Substitutions at the interface between a nanobody and a bacterial cytoplasmic protein

An aspartate in a surface loop stood out at the chosen site on the target, a bacterial cytoplasmic protein. Around it lay isoleucines, glutamates and a cluster of aromatic side chains. All structures and binding effects described here were computed, and would need to be confirmed by experiment.

Target sequence: MEQTTNKYGNQYLELAHKASSSHKTEILTTDLCGCFYCEQTFLPSEIEEWIEEKIGETAICPKCGIDSVLSSKFPITDKLFLDKMNKYWF

Starting nanobody: QVQLQESGGGLVQAGGSLRLSCTTSGFTRISYVISWFRQAPGEEREFVGAIAKVGGKTDYADSVKGRFTISRDNAKNTFYLQMNSLKTEDTAVYYCAKADDYRILYDEDDYDYWGQGTQVTVSS

Backbone model:
Amino acid sequence: MEQTTNKYGNQYLELAHKASSSHKTEILTTDLCGCFYCEQTFLPSEIEEWIEEKIGETAICPKCGIDSVLSSKFPITDKLFLDKMNKYWF
Amino acid sequence: QVQLQESGGGLVQAGGSLRLSCTTSGFTRISYVISWFRQAPGEEREFVGAIAKVGGKTDYADSVKGRFTISRDNAKNTFYLQMNSLKTEDTAVYYCAKADDYRILYDEDDYDYWGQGTQVTVSS
Repeated sequence: MEQTTNKYGNQYLELAHKASSSHKTEILTTDLCGCFYCEQTFLPSEIEEWIEEKIGETAICPKCGIDSVLSSKFPITDKLFLDKMNKYWF
Repeated sequence: QVQLQESGGGLVQAGGSLRLSCTTSGFTRISYVISWFRQAPGEEREFVGAIAKVGGKTDYADSVKGRFTISRDNAKNTFYLQMNSLKTEDTAVYYCAKADDYRILYDEDDYDYWGQGTQVTVSS
């Protein structure tokens, strides 16, 4: 069997984190969002609050209120991905 | 503007206790880490302890574990450093600092915002 422990390595988890802020345009143009704190998914239209950054704006998760939102550019429907993000960052 | 202001420092006898406060304002991020550092005369600034806002994880320098506790009052936007069983080697200027990150960071260079510091003097 091929080694399966390499799916979503630390460098990828760090890349995803970098994409979780100052990302309003990306979030508003995606068809689904995910949160790596509460690990729920939701539509961009459900987002009610944004953080104004020096450059751009950062989404606040409408389910849990944490600024840990990703677009579907990342595998937000894969529970393994969200679990690894959660354990790595929280 | 992000601001942090320490208070509660002073002179205390060895074995005594003090509680320092770090009053915060201008925070926009939900996820951040608050830390305490200290600097004795002629020494480099050293990590004392930190708390991650989301998840509530804490960690402390070995020299203060079991004696110092970080807590917060969300209603007052204030973080506390409770210092018990104080020793003369705890004498230092204590700083609170903030980083916009999810996990505890131990290097002073990881922190973007700093208070002005409060003096703690422990006499024998």

Residues were numbered sequentially along each chain. In the starting model the aspartate, target D67, met R29, I30 and S31 of the binder's CDR1 and Y102 of its CDR3. From CDR2, V54 rested against target Y37, I66 and F90.

The first design carried G55D+R103Y, and its predicted affinity decreased greatly relative to the starting nanobody. Binder G55 in CDR2 had only grazed target Y37, while R103 in CDR3 had lain against target Y88 and W89. The variant could not be placed reliably on the target, so the contacts did not reveal which substitution did the harm. Neither was kept.

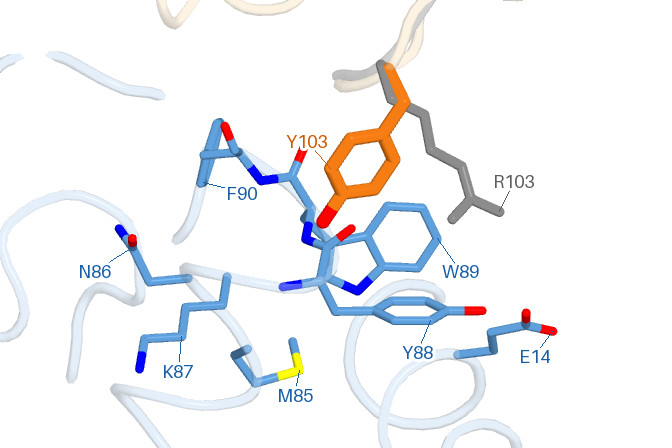
R103Y overlaid on the earlier pose near target Y88, W89 and F90, with the old side chain gray, the new one orange and target residues blue. Dashes in these pictures mark polar contacts in a single prediction; the description keeps to bonds found in a majority of the models.

With S31Y+K57M on the binder, predicted binding was far down against the starting design. S31 had hydrogen-bonded to target D67 through both side chain and backbone, and K57 in CDR2 to the backbone of target F90. No dependable complex emerged. Tyrosine may have crowded the aspartate, and methionine could not have donated lysine's hydrogen bond.

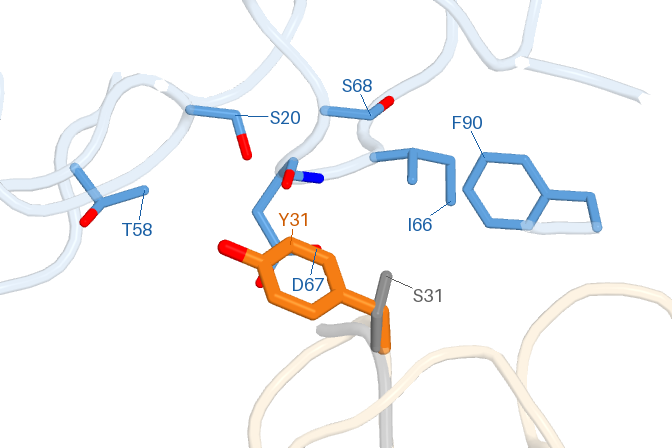
S31Y overlaid on the earlier pose, beside target I66, D67 and S68.

Where I30L was made, the binder's computed affinity slipped below that of the start. I30 had packed against target I66 and D67 while its backbone bonded to D67, but with leucine the binding mode became uncertain. Because these side chains are isomers that differ in where they branch, the result suggested that shape mattered here as well as hydrophobicity.

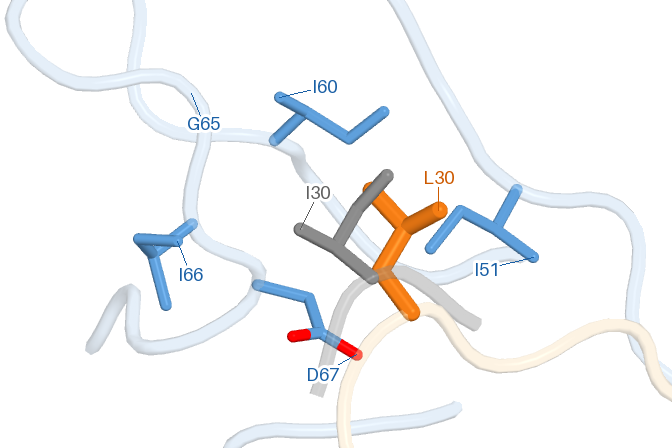
I30L among target I51, I60, I66 and D67.

Binding after S31L+G55M was predicted to be much weaker, and the starting nanobody remained the best design so far. Leucine removed the hydroxyl that had bonded to target D67, and methionine put a long side chain where glycine had skirted target Y37. Either might have obstructed the approach, but the modelled complex was too uncertain to tell.

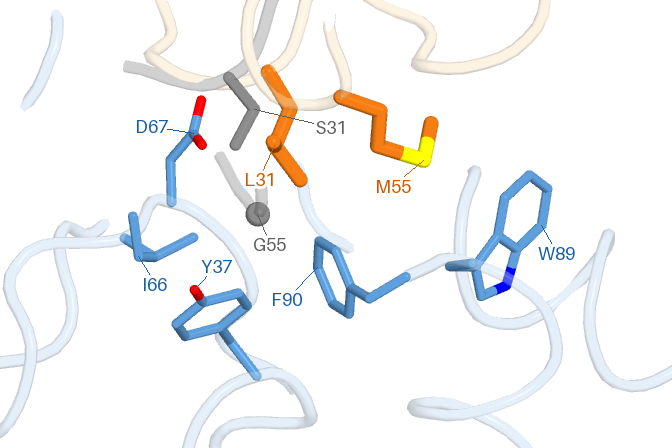
S31L+G55M with target Y37, I66, D67 and F90.

Judged against the starting design, the modelled hold of G55K+Y102H was firmer. K55 now packed against target Y37, as lysine's methylene chain can against a ring. H102 preserved tyrosine's packing with target H17, F36, W89 and F90 and its bond to the D67 backbone, and added a hydrogen bond to H17. Binder D101 also bonded to that histidine. Either substitution could have supplied the gain, and both were carried forward.

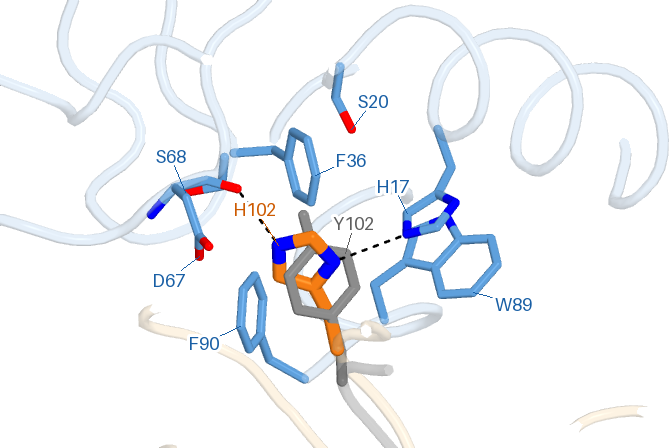
Y102H surrounded by target H17, F36, D67, W89 and F90.

The next design carried R29N+I30L, and its expected affinity decreased sharply relative to the best design so far. R29 had leaned on target I51 and formed salt bridges with target E53 and D67, which a short, neutral asparagine could not reproduce. No trustworthy placement was found. Since I30L had already been unfavorable alone, the loss could not be assigned wholly to position 29.

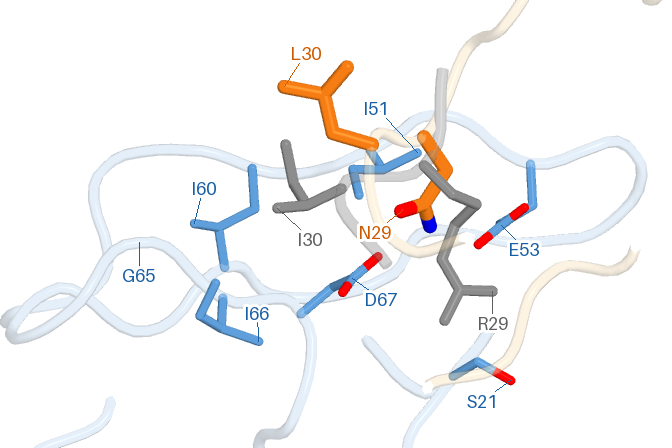
R29N+I30L overlaid on the earlier pose, near target I51, E53, I66 and D67.

V54R+R103M sent predicted binding far down compared with the best design so far. V54 had nestled among target Y37, I66 and F90, and R103, lying against target Y88 and W89, had by now a hydrogen bond to Y88. The variant's position was unresolved. Burying a large charged group in a hydrophobic patch was a plausible cost, as was giving up that hydrogen bond.

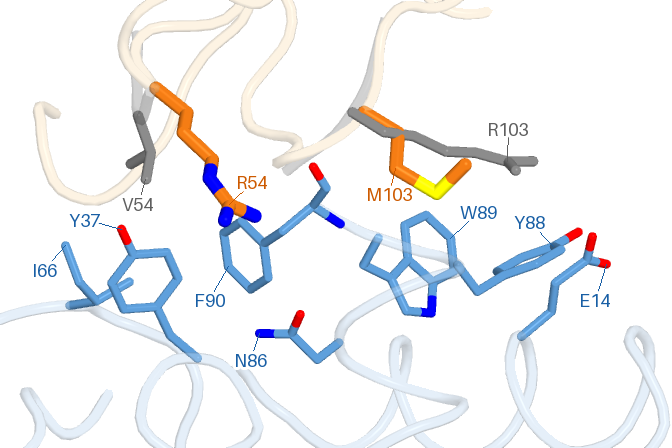
V54R+R103M overlaid on the earlier pose, with target Y37, I66, Y88, W89 and F90.

Where K53S was made, computed affinity climbed, and the substitution joined the best design so far. Neither lysine nor serine at this CDR2 position touched the target consistently, and the hydrogen bond from binder D101 to target H17 was lost. The contacts therefore did not explain the gain, although an indirect effect on the loop was possible.

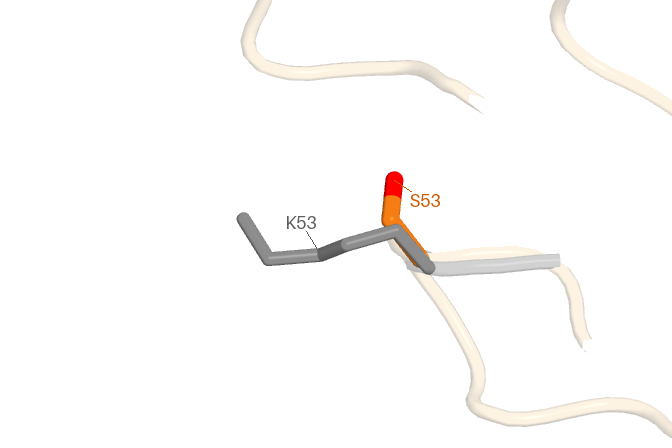
K53S, with no target residue near enough to be drawn.

Binding after Y113D was predicted to be about the same, and the substitution was not retained. Y113 in CDR3 had merely brushed target K54, and aspartate made no lasting contact despite its complementary charge. The bond between binder D101 and target H17 returned without evident benefit, which suggested that it contributed little.

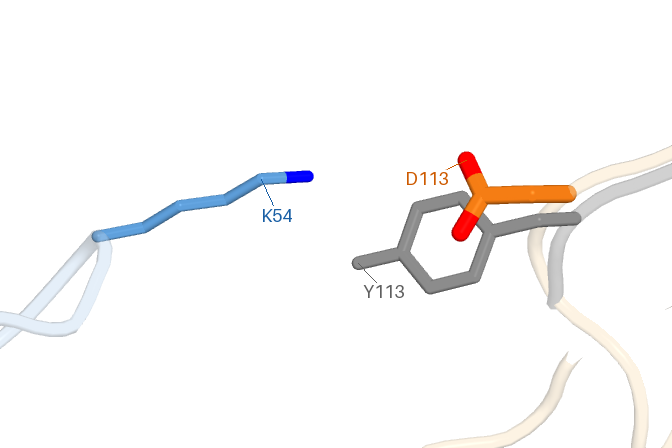
Y113D near target K54.

Measured against the best design so far in the predictions, I30R+H102Y held the target more loosely. R30 formed a salt bridge with target E49, packed against target I60 and I66, bonded to the target G65 backbone and kept its own backbone bond to D67. Y102, however, lacked histidine's hydrogen bond to target H17, and binder R103 lost its bond to target Y88. Those losses, or the cost of putting a charge among isoleucines, may have outweighed the new contacts.

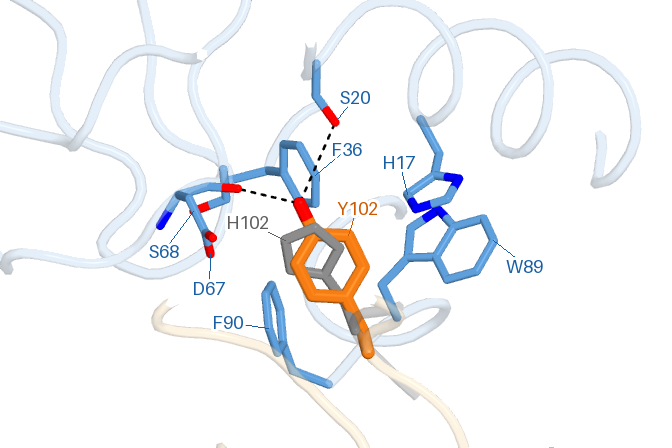
H102Y among target H17, F36, D67, W89 and F90.

The design with R29N alone had greatly decreased predicted affinity relative to the best design so far. Asparagine only skimmed target I51 and D67, and the salt bridges to target E53 and D67 were gone. This single substitution isolated position 29, where arginine apparently supplied both the length to lie along the isoleucine and the charge to pair with the carboxylates.

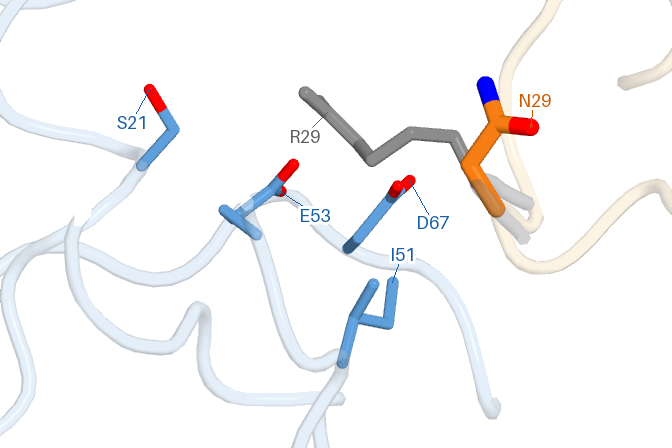
R29N facing target I51, E53 and D67.

With S31G+D101G on the binder, modelled binding was up, and both substitutions were carried forward. G31 lost serine's side-chain bond to target D67 but kept the backbone bond, while position 101 in CDR3 remained marginal beside target H17. Binder H102 left target F36 to pack against D67 and bond to its side chain, and the bond from binder R103 moved from the side chain of target Y88 to its backbone. The glycines may have let the loops resettle, though their effects could not be separated.

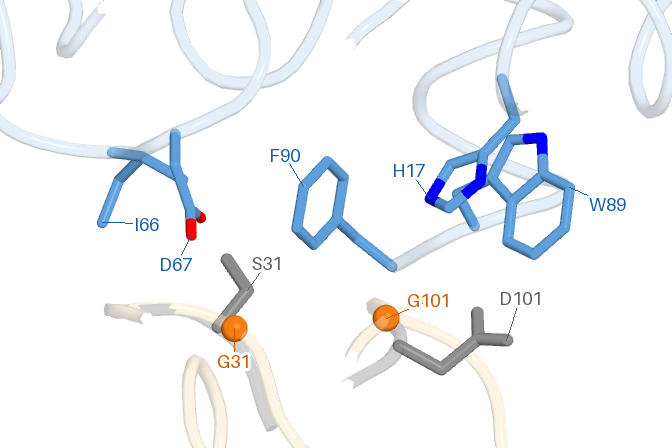
S31G+D101G with target H17, D67, W89 and F90.

Where H102Q+R103G was made, predicted affinity rose, giving a new best design so far. Q102 bonded to both side chain and backbone of target D67, packed among target H17, F36, W89 and F90, and bonded to H17 through its own backbone. G103 exchanged arginine's contacts with target Y88 and W89 for a main-chain hydrogen bond to the W89 backbone. Binder R29 and I30 also gained packing with target E53 and I60, respectively. A flexible amide next to a glycine perhaps allowed a closer fit.

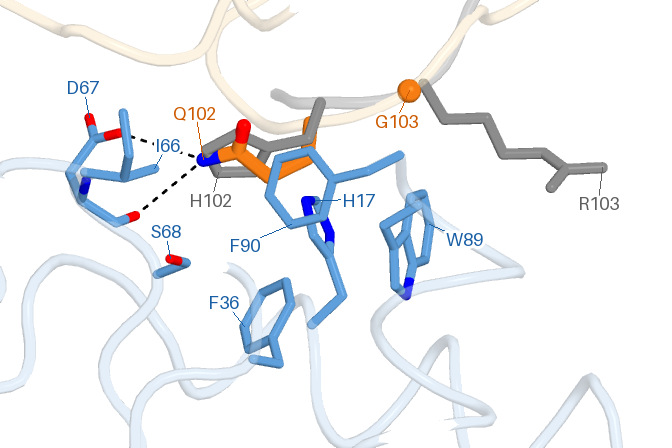
H102Q+R103G against target H17, F36, D67, W89 and F90.

Binding after G31F+G103A was computed to be much weaker. F31 kept the backbone bond to target D67 and reached target F36, W89 and F90, the same rings that housed binder Q102. A103 touched W89 but lost the main-chain bond. The backbone bond to target H17 passed from Q102 to binder G101, and binder R29 no longer packed against target E53. The added bulk may have displaced the loops, and neither substitution was kept.

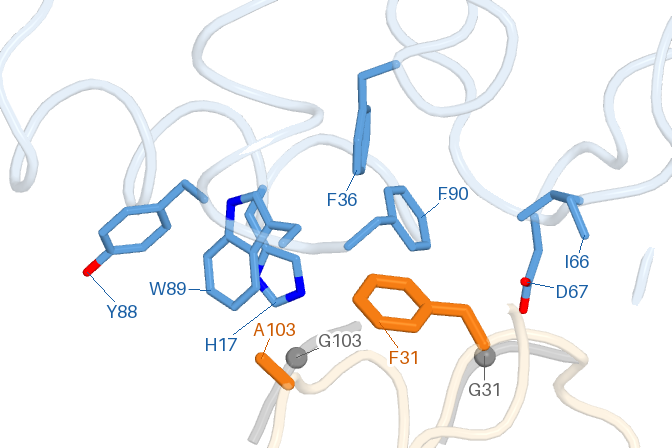
G31F+G103A with target F36, D67, W89 and F90.

Judged against the best design so far, the expected hold of I30Y+G31N was far looser. I30 had fitted against target I51, I60 and I66, and the backbones of both binder residues had bonded to target D67. The variant gave no credible arrangement, so crowding of this closely fitted stretch of CDR1 remained only a possible explanation.

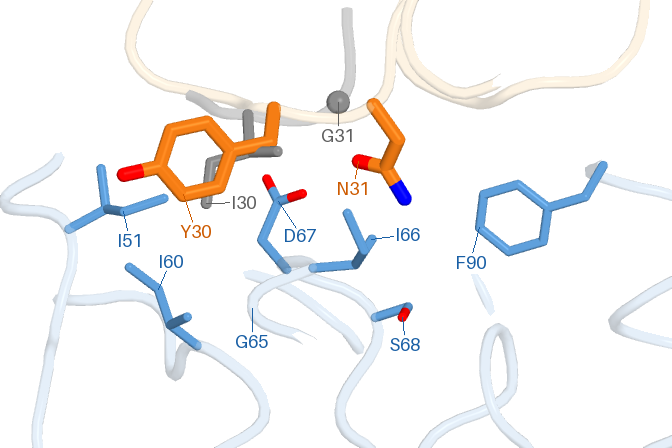
I30Y+G31N beside target I51, I60, I66 and D67.

The design carrying R29L+Y113E showed a steep decrease in predicted affinity from the best design so far. Its orientation on the target was uncertain, but leucine could not have maintained arginine's salt bridges to target E53 and D67. Y113 lay at the fringe, near target K54, and had tolerated aspartate, which made R29L the likelier cause.

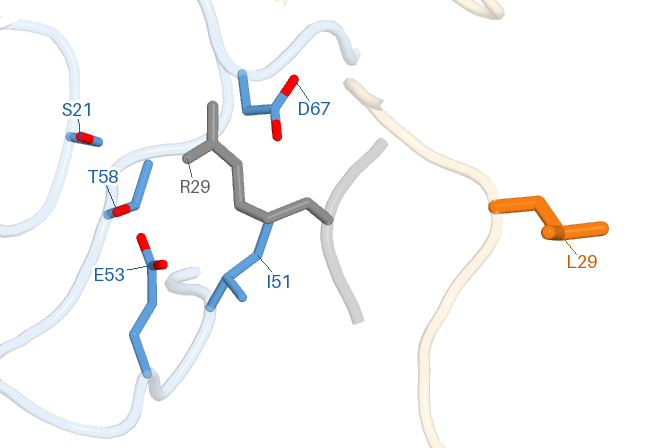
R29L overlaid on the earlier pose, near target I51, E53 and D67.

R29Y+I30V brought modelled binding far below that of the best design so far. Tyrosine removed the charge that had paired with target E53 and D67, and valine shortened the side chain that had reached target I51, I60 and I66. Both changes could have contributed, but there was no reliable complex in which to examine them.

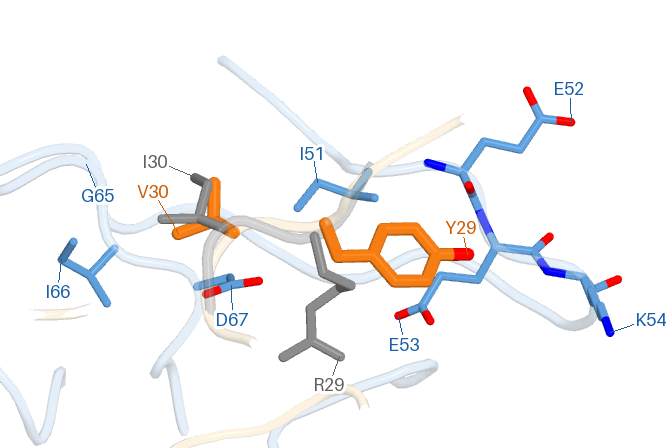
R29Y+I30V overlaid on the earlier pose, with target I51, E53, I66 and D67.

The best design overall was the one obtained with H102Q+R103G, which differed from the start by S31G+K53S+G55K+D101G+Y102Q+R103G. It was predicted to bind far better than the starting nanobody, and its interface was modelled with confidence.

Final nanobody: QVQLQESGGGLVQAGGSLRLSCTTSGFTRIGYVISWFRQAPGEEREFVGAIASVKGKTDYADSVKGRFTISRDNAKNTFYLQMNSLKTEDTAVYYCAKADGQGILYDEDDYDYWGQGTQVTVSS

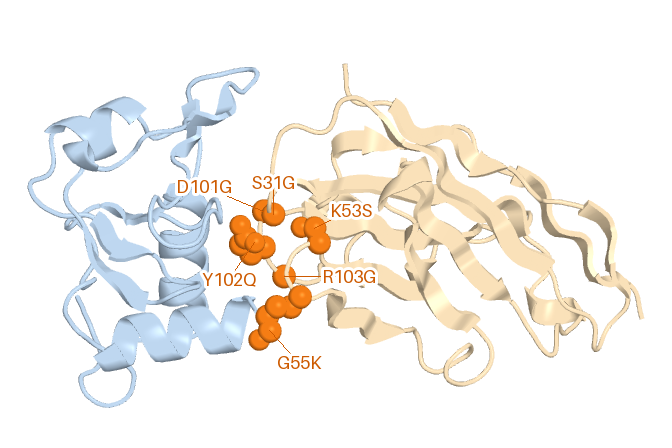
The whole final complex, with the target pale blue, the binder pale orange and side chains that differ from the start as orange spheres.

The predictions favored a binder that surrounded target D67 with polar partners and covered the hydrophobic surfaces beside it. In CDR1 this meant arginine at 29 to bridge target E53 and D67, isoleucine at 30 to fit the target's isoleucines, and a small residue at 31 with its backbone bonded to D67. In CDR2 it meant a compact hydrophobic residue at 54, lysine at 55 against target Y37 and, for unexplained reasons, serine over lysine at 53. In CDR3 it meant glutamine at 102, reaching D67 from among the aromatic rings, and glycine at 103 against the backbone of target W89.

The predictions disfavored removing the charge at binder position 29 or reshaping the side chain at 30, both of which were tested singly. On the less direct evidence of paired substitutions, they also argued against bulk at 31, arginine at 54, aspartate or methionine at 55, and restoring a side chain at 103 once glycine had formed its main-chain bond.